Designing an antibody Fv against the ribonuclease P protein

The target was the ribonuclease P protein component from Aquificota: METLKGKEIKNILSQPLPKVKTKTFIAIFKGNNLGFPRFAFIVSKKLSKKAVERNRAKRLLKEAIRKEYQFFENLSFDIVFIGRKFILNSKLQDVLKDIETFLKTLREKDEKIFNKSD

The starting Fv, with its heavy (H:) and light (L:) chains each numbered sequentially: VH: DVQLQESGPSLVKPSQTLSLTCSVTGDALYLYNMSWIRKFPGNRLEYMGYVRLLEPPVYNPSLKSRISITRDTSKNQYYLDLNSVTTEDTATYYCANQGAEYWGQGTLVTVSA VL: DIVLTQSPATLSVTPGNSVSLSCRASQSVGSGLHWYQQKSHESPRLLIKFASERASGIPSRFSGSGSGTDFTLSINSVETEDFGMYFCQQFYGEHPTFGGGTKLEIK

Backbone model:
Amino acid sequence: METLKGKEIKNILSQPLPKVKTKTFIAIFKGNNLGFPRFAFIVSKKLSKKAVERNRAKRLLKEAIRKEYQFFENLSFDIVFIGRKFILNSKLQDVLKDIETFLKTLREKDEKIFNKSD
Amino acid sequence: DVQLQESGPSLVKPSQTLSLTCSVTGDALYLYNMSWIRKFPGNRLEYMGYVRLLEPPVYNPSLKSRISITRDTSKNQYYLDLNSVTTEDTATYYCANQGAEYWGQGTLVTVSA
Amino acid sequence: DIVLTQSPATLSVTPGNSVSLSCRASQSVGSGLHWYQQKSHESPRLLIKFASERASGIPSRFSGSGSGTDFTLSINSVETEDFGMYFCQQFYGEHPTFGGGTKLEIK
Repeated sequence: METLKGKEIKNILSQPLPKVKTKTFIAIFKGNNLGFPRFAFIVSKKLSKKAVERNRAKRLLKEAIRKEYQFFENLSFDIVFIGRKFILNSKLQDVLKDIETFLKTLREKDEKIFNKSD
Repeated sequence: DVQLQESGPSLVKPSQTLSLTCSVTGDALYLYNMSWIRKFPGNRLEYMGYVRLLEPPVYNPSLKSRISITRDTSKNQYYLDLNSVTTEDTATYYCANQGAEYWGQGTLVTVSA
Repeated sequence: DIVLTQSPATLSVTPGNSVSLSCRASQSVGSGLHWYQQKSHESPRLLIKFASERASGIPSRFSGSGSGTDFTLSINSVETEDFGMYFCQQFYGEHPTFGGGTKLEIK
């Protein structure tokens, strides 16, 4: 699983890019033409002043993506996951449900644009 | 497990449109990017183009005026249309996912009068 | 277009010996260079992704190196099952391209 660097993350966050909001996270994504995804996981101090809570939230996001990596491995996107306040009291299963929602949202958007093209 | 299978005609006349289908079986939820690749007689490979999630297809510039790659992911199918074929388009045609871990078996298409 | 030039076009080798196959890109492709094997009557098989990462199930006798414009596929102690065509492919530019291939054959 490839990760984004600080300059790349700042570049993504500074652009008006597509977002998908879920209960536990926001996902921002940009095409990369690499044939594989790159990830960043952000939990700001605005969500929690406690480093233990922020680190747990980051681990939940990373663990969920690793568990579902087979559904991401062919995406040509750089994806930034930003923890939302609900994640602070979430379990892995809550984040996995939101990953499923994210993937379904992407697929539904894609089907509306491309599936009826002849 | 994921399986890819090309289907379509094995013989096409010059000036016609070559139309192929790539059917995907198994867990296809994560196969967002699908490529079409052909092998000419003499073992030369050509990357024809690919469809990708939420963005327009990418085509080989040499084919751009006559190629169309489309999909219906609700049917787990991906399509190749190549217009105005000539004998130079005789090749074995493959579909493959963009990471190229999965390839179809290939289908030989002969363009002959 | 990014042109990939493979050399040699044909490489004859006795099983047990080691070989290196070259791929040179007309402009930098970073690490976005991949290697494939194709045996007679088979579909291509991914060997090496991103210049040096072996694909799942690929024996350790296969290794890749290089970045930018110069890339090498190495096969240590060639086995009889390794004979066939080898292609490099870039997925870095606006559209992917293949090299012309190297035929690995028994000496």

All structures and binding effects described here were computed, and none was measured in an experiment.

The first candidate combined H:Y30S in CDR-H1 with H:L53R in CDR-H2, and predicted affinity decreased. In the starting design, H:Y30 rested against target F71, while H:L53 sat among target L75, F77, L106 and D110. Those mostly nonpolar neighbors may have been a poor home for a charged arginine, and serine gave up an aromatic ring. However, the candidate could not be placed reliably on the target, and neither mutation could be blamed alone.

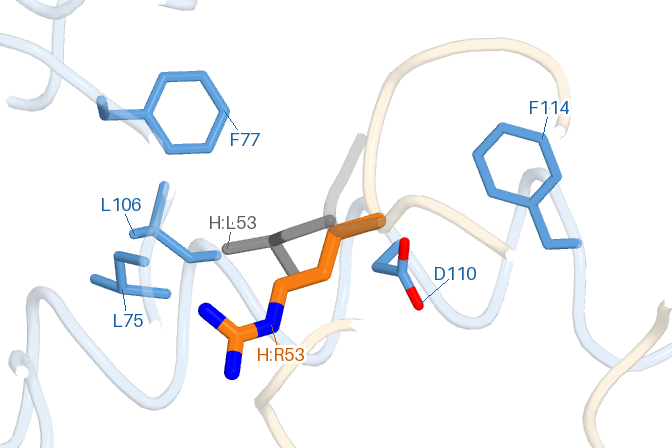
H:L53R overlaid on the starting pose near target L75, F77, L106 and D110, with the old side chain gray, the new one orange and target residues blue. The close-ups each come from a single predicted structure, whose polar contacts are dashed; only those that persist from model to model count as bonds in the text.

Pairing H:Y30T with H:Y32Q, both in CDR-H1, also decreased predicted affinity relative to the start. Smaller polar side chains replaced the ring that lay against target F71 and the one that grazed target R107. The modelled binding position was too uncertain to show what the replacements did.

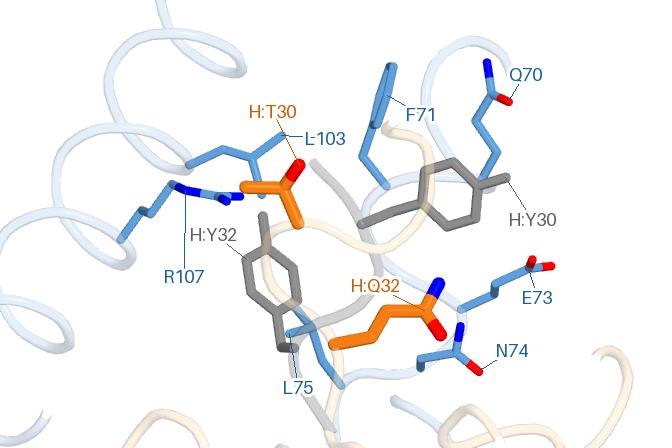
H:Y30T and H:Y32Q overlaid on the starting pose near target F71, N74, L75 and R107.

Next came H:Y32Q alone, which was enough to decrease predicted affinity. The tyrosine's faint contact with target R107 hardly explained the loss, and no dependable complex emerged for the glutamine. Perhaps the ring had helped hold CDR-H1 in shape.

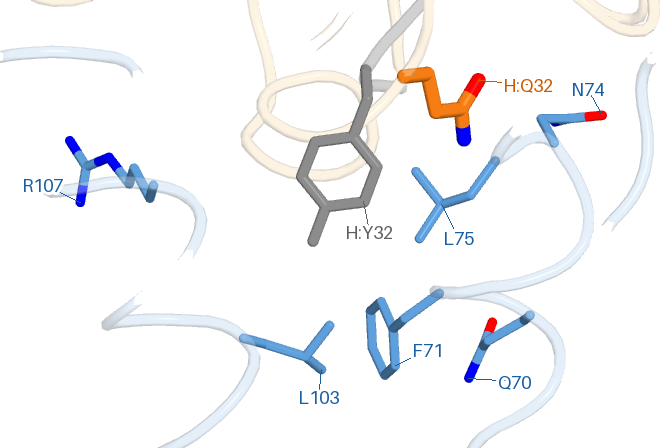
H:Y32Q with target F71, N74, L75 and R107.

With H:Q98N in CDR-H3 and L:F50I in CDR-L2, predicted affinity again fell below that of the start. H:Q98 had lain against target G35 and hydrogen-bonded to target S76, and L:F50 had met target F36. A shorter amide might not reach as far, and isoleucine would lose the ring-to-ring contact, but both ideas remained guesses without a trustworthy pose.

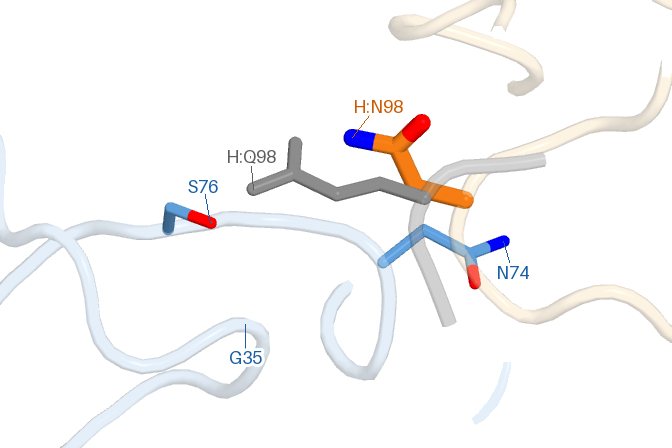
H:Q98N with target G35, N74 and S76.

The CDR-H1 mutations H:L29I and H:N33Y together brought a decrease in predicted affinity. H:L29 had nestled against target F71 and R107, with a backbone hydrogen bond to the latter, and H:N33 had bonded to the backbone of target N74. A bulky tyrosine probably could not reproduce the small amide's bond, although the new contacts could not be established.

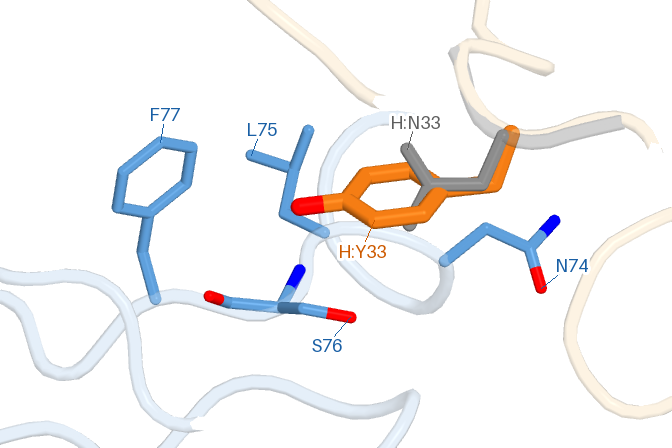
H:N33Y overlaid on the starting pose near target N74, L75, S76 and F77.

H:R52Y, a single change in CDR-H2, decreased predicted affinity, leaving the starting design as the current lead. The arginine had hydrogen-bonded to N33 in a target loop. No convincing placement was found for the candidate, but a rigid ring would plausibly struggle to replace such a long, flexible hydrogen-bond donor.

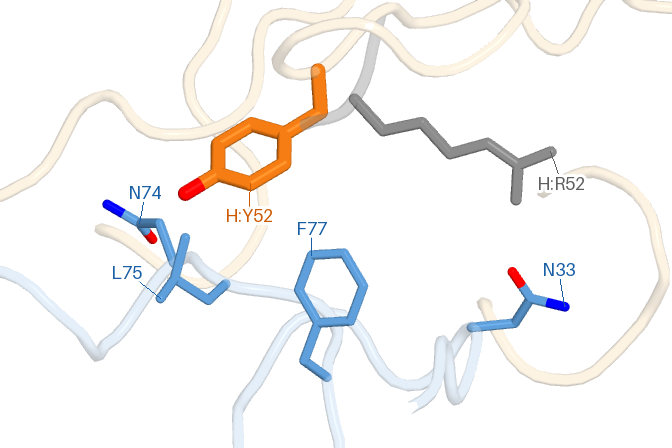
H:R52Y overlaid on the starting pose near target N33, N74, L75 and F77.

Combining H:Q98L in CDR-H3 with L:P96H in CDR-L3 produced a large increase in predicted affinity, and this candidate became the current lead. The leucine gave up glutamine's hydrogen bond to target S76 but extended its packing from G35 alone to target N33, L34 and G35. The histidine bonded to the backbone of target N33, where proline had made no lasting contact with the target.

Nearby, H:R52 moved its hydrogen bond from target N33 to the backbone of target N32 and settled against target S76. H:L31 met target N74, while framework H:T73 lost bonds to target E111 and N115. A closer fit around the target's N32 to G35 loop likely outweighed those losses, though the share due to each mutation was unknown.

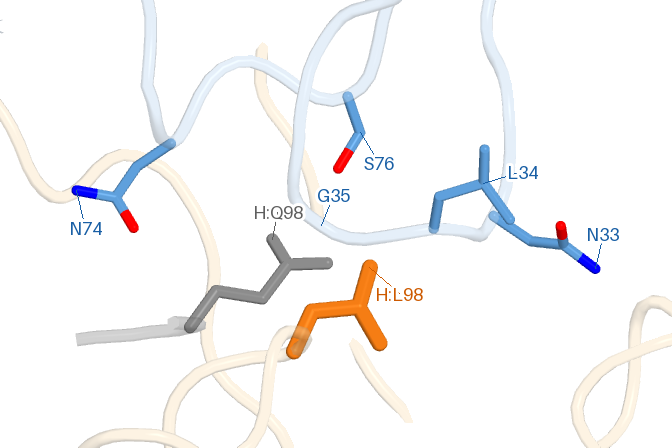
H:Q98L with target N33, L34, G35, N74 and S76.

On this background, H:Y30V left predicted affinity about the same and was not kept. The tyrosine had covered the helical target residues Q70 and F71 and made a backbone hydrogen bond to target N74, whereas valine only brushed N74. Losing so much contact at no clear cost suggested that this ring contributed little in the current lead.

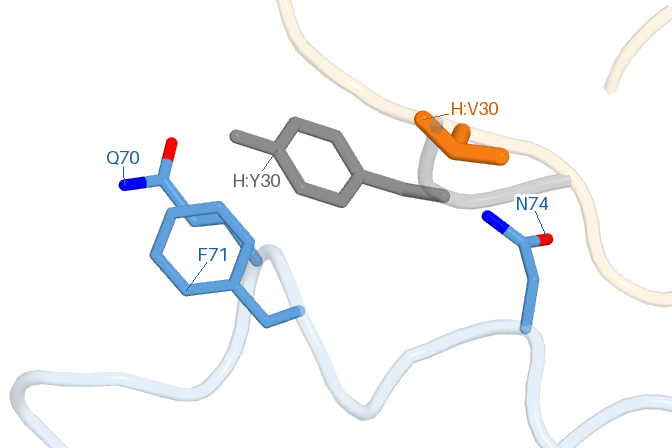
H:Y30V with target Q70, F71 and N74.

The next candidate carried H:L53M in CDR-H2 and H:G99N in CDR-H3. Predicted affinity increased, and both mutations entered the current lead. Methionine retained leucine's contacts with target F77, L106 and D110 and also reached L75 and R107, as a longer, more flexible nonpolar chain might be expected to. Where glycine had only skimmed target L34 and G35, asparagine pressed against G35 and hydrogen-bonded to its backbone. H:L29 also picked up target Q70. Either mutation, or both, could have supplied the gain.

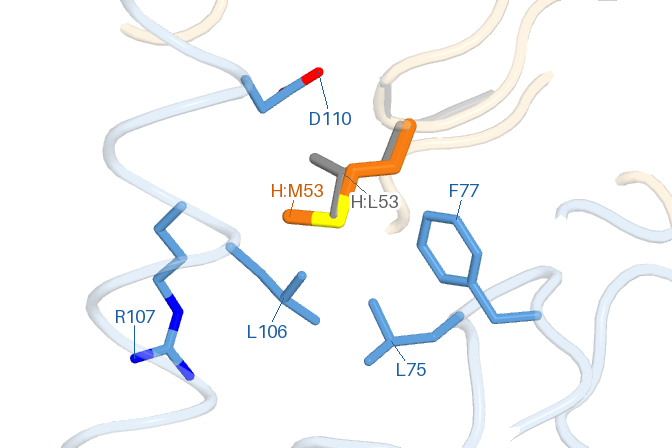
H:L53M with target L75, F77, L106, R107 and D110.

Introducing H:Y32R with L:F50Q made no appreciable difference to predicted affinity, so neither was carried forward. The arginine exchanged tyrosine's contact with target L75 for salt bridges to target D110 and E111, but it also lay against the like-charged target R107. Glutamine touched target F36, as phenylalanine had. Elsewhere, H:Y30 gained target F71 and H:N97 bonded to target N74, while H:L29 lost target Q70 and F71 and H:M53 lost target L75. Repulsion and lost packing may have cancelled the new attractions.

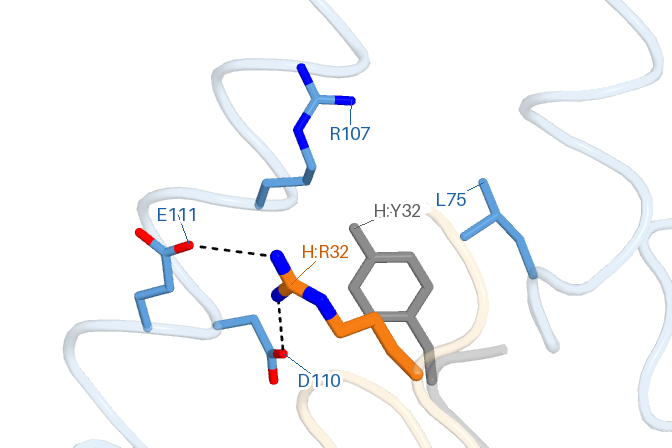
H:Y32R with target L75, R107, D110 and E111.

After H:L31I in CDR-H1, predicted affinity was essentially unchanged, and the current lead stood. Leucine had leaned on target N74, which isoleucine scarcely reached. H:Y30 gained contact with target F71 as H:L29 let go of target Q70, a small rearrangement that apparently evened out.

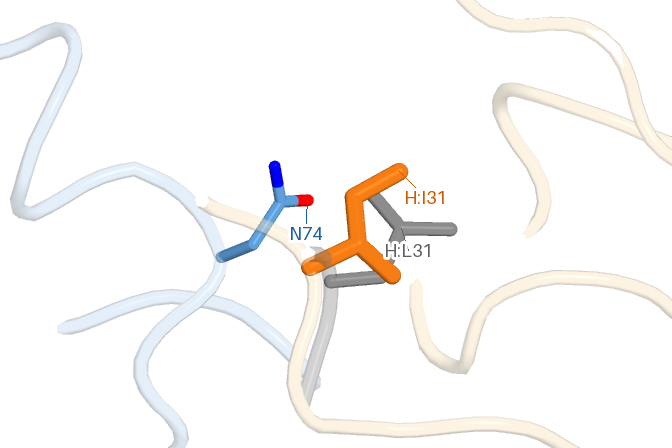
H:L31I with target N74.

H:L29F together with H:M53V sharply decreased predicted affinity, and both were discarded. Phenylalanine kept target F71 but lost Q70. Valine still touched target L75, F77 and D110, yet fell short of L106 and R107 on the helix. New contacts from H:Y30 to target F71 and from H:L54 to target F29 did not compensate. An underfilled pocket at heavy position 53 was a reasonable explanation, although the larger ring at heavy position 29 may also have hurt.

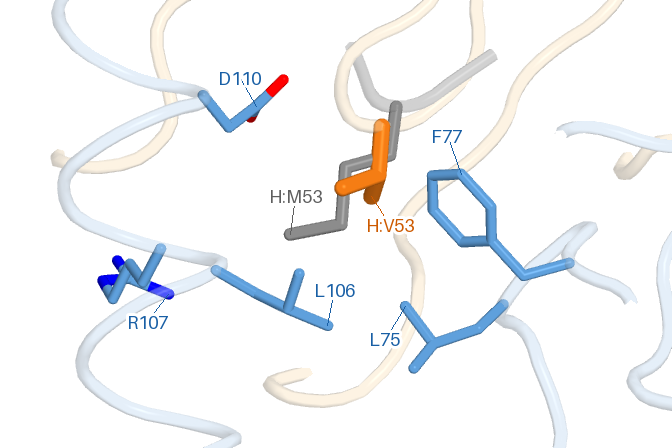
H:M53V with target L75, F77, L106, R107 and D110.

The lone CDR-H2 mutation H:L54I increased predicted affinity and joined the current lead. Isoleucine preserved leucine's packing against target F77, K109 and D110, along with the backbone hydrogen bond to D110, and added target L106 and I113. The two side chains are equal in size and similarly nonpolar, so the benefit probably came from shape: branching closer to the backbone seemed to fit this face of the helix better.

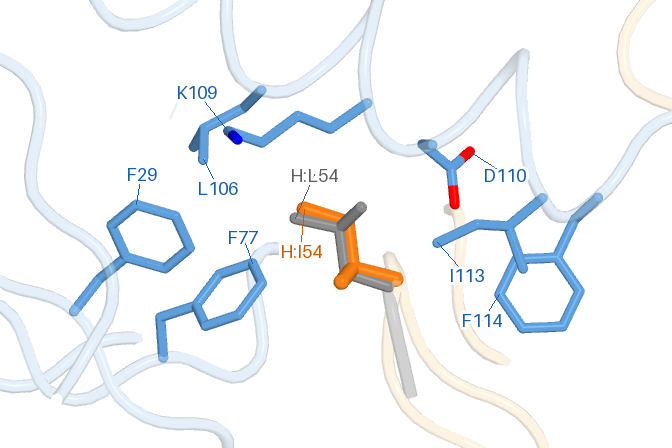
H:L54I with target F77, L106, K109, D110 and I113.

When H:L31R was paired with L:Y92V in CDR-L3, predicted affinity decreased, and the pair was dropped. Arginine lost leucine's contact with target N74 and found no stable partner, while light position 92 only grazed target N33 with either side chain. H:M53 also slipped off target L75, and H:N99 no longer packed against target G35. These scattered losses may have accounted for the decline, but they could not be assigned to one mutation.

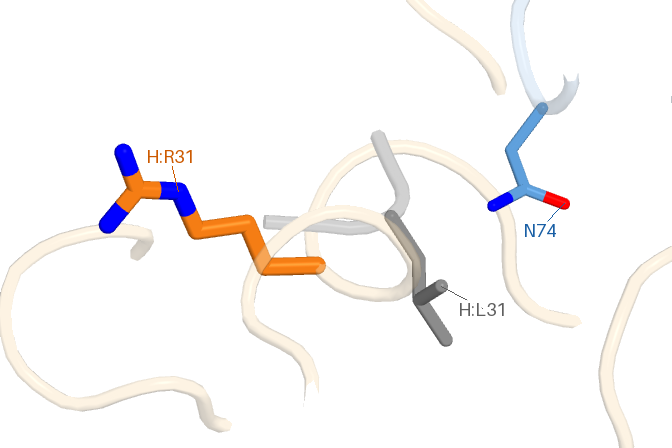
H:L31R with target N74.

A candidate with H:L98K and L:Y92G showed a large decrease in predicted affinity and was set aside. Lysine kept none of leucine's packing along target N33, L34 and G35, and glycine lost tyrosine's light touch on N33. The backbone hydrogen bonds from L:F91 and L:G93 to target N33 disappeared, as did the packing of H:N99 against target G35. New bonds from H:N33 to target S76 and from H:R52 to target N33, plus contact between L:F91 and target F36, were not enough. The charge may have been unwelcome against this loop, and glycine may have loosened CDR-L3.

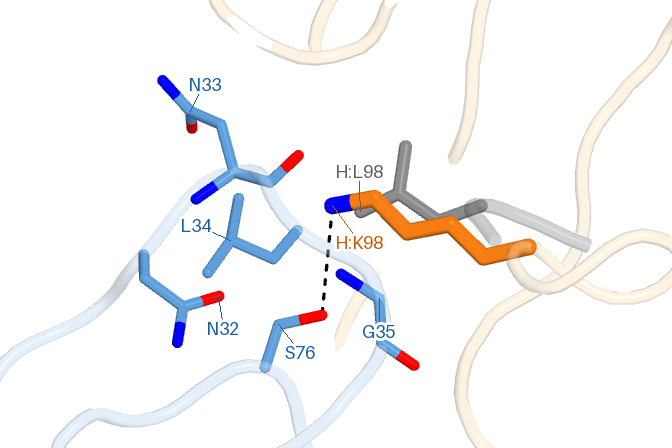
H:L98K with target N32, N33, L34, G35 and S76.

The best design overall carried H:L53M, H:L54I, H:Q98L, H:G99N and L:P96H, and its predicted affinity was far higher than that of the start. Its interface was modelled with confidence.

The final sequence: VH: DVQLQESGPSLVKPSQTLSLTCSVTGDALYLYNMSWIRKFPGNRLEYMGYVRMIEPPVYNPSLKSRISITRDTSKNQYYLDLNSVTTEDTATYYCANLNAEYWGQGTLVTVSA VL: DIVLTQSPATLSVTPGNSVSLSCRASQSVGSGLHWYQQKSHESPRLLIKFASERASGIPSRFSGSGSGTDFTLSINSVETEDFGMYFCQQFYGEHHTFGGGTKLEIK

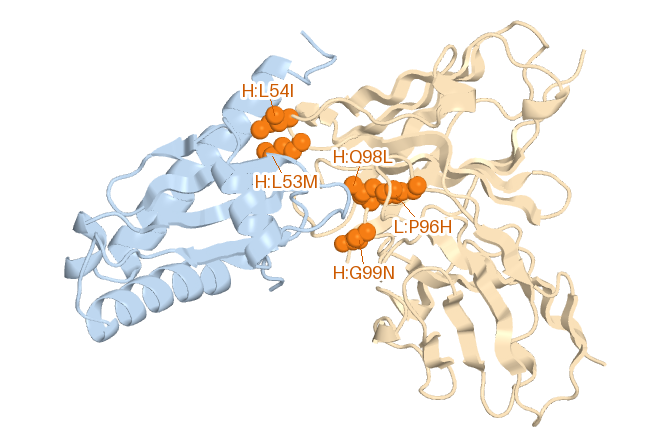
The whole final complex, with the target pale blue, the binder pale orange and the side chains that differ from the start as orange spheres.

Taken together, the predictions favored a binder that held two regions of the target. The first was the largely nonpolar patch where target L75 and F77 met the helical stretch from L106 to I113. It suited a long, flexible hydrophobic residue at H:M53 and a beta-branched one at H:I54, the only beneficial mutation tested by itself. Framework H:R71 supported them with a salt bridge to target D110 and packing against target F114.

The second was the target loop from N32 to F36, where the predictions favored nonpolar packing from H:L98 surrounded by hydrogen-bonding groups. In the final model, H:R52 bonded to the backbone of target N32, while L:H96 and the backbones of L:F91 and L:G93 bonded to target N33. H:N99 rested on target G35 and L:F50 on target F36, and H:N33 held the backbone of target N74 in another loop.

The predictions argued most directly against glutamine at heavy position 32 and tyrosine at 52. On the weaker evidence of paired mutations, they also disfavored positive charges at heavy positions 31, 53 and 98, and a short side chain at 53. Adding salt bridges from heavy position 32, next to target R107, brought no net predicted benefit in the pair tested. The favored designs instead combined closely fitting nonpolar side chains with hydrogen bonds to the target's loops.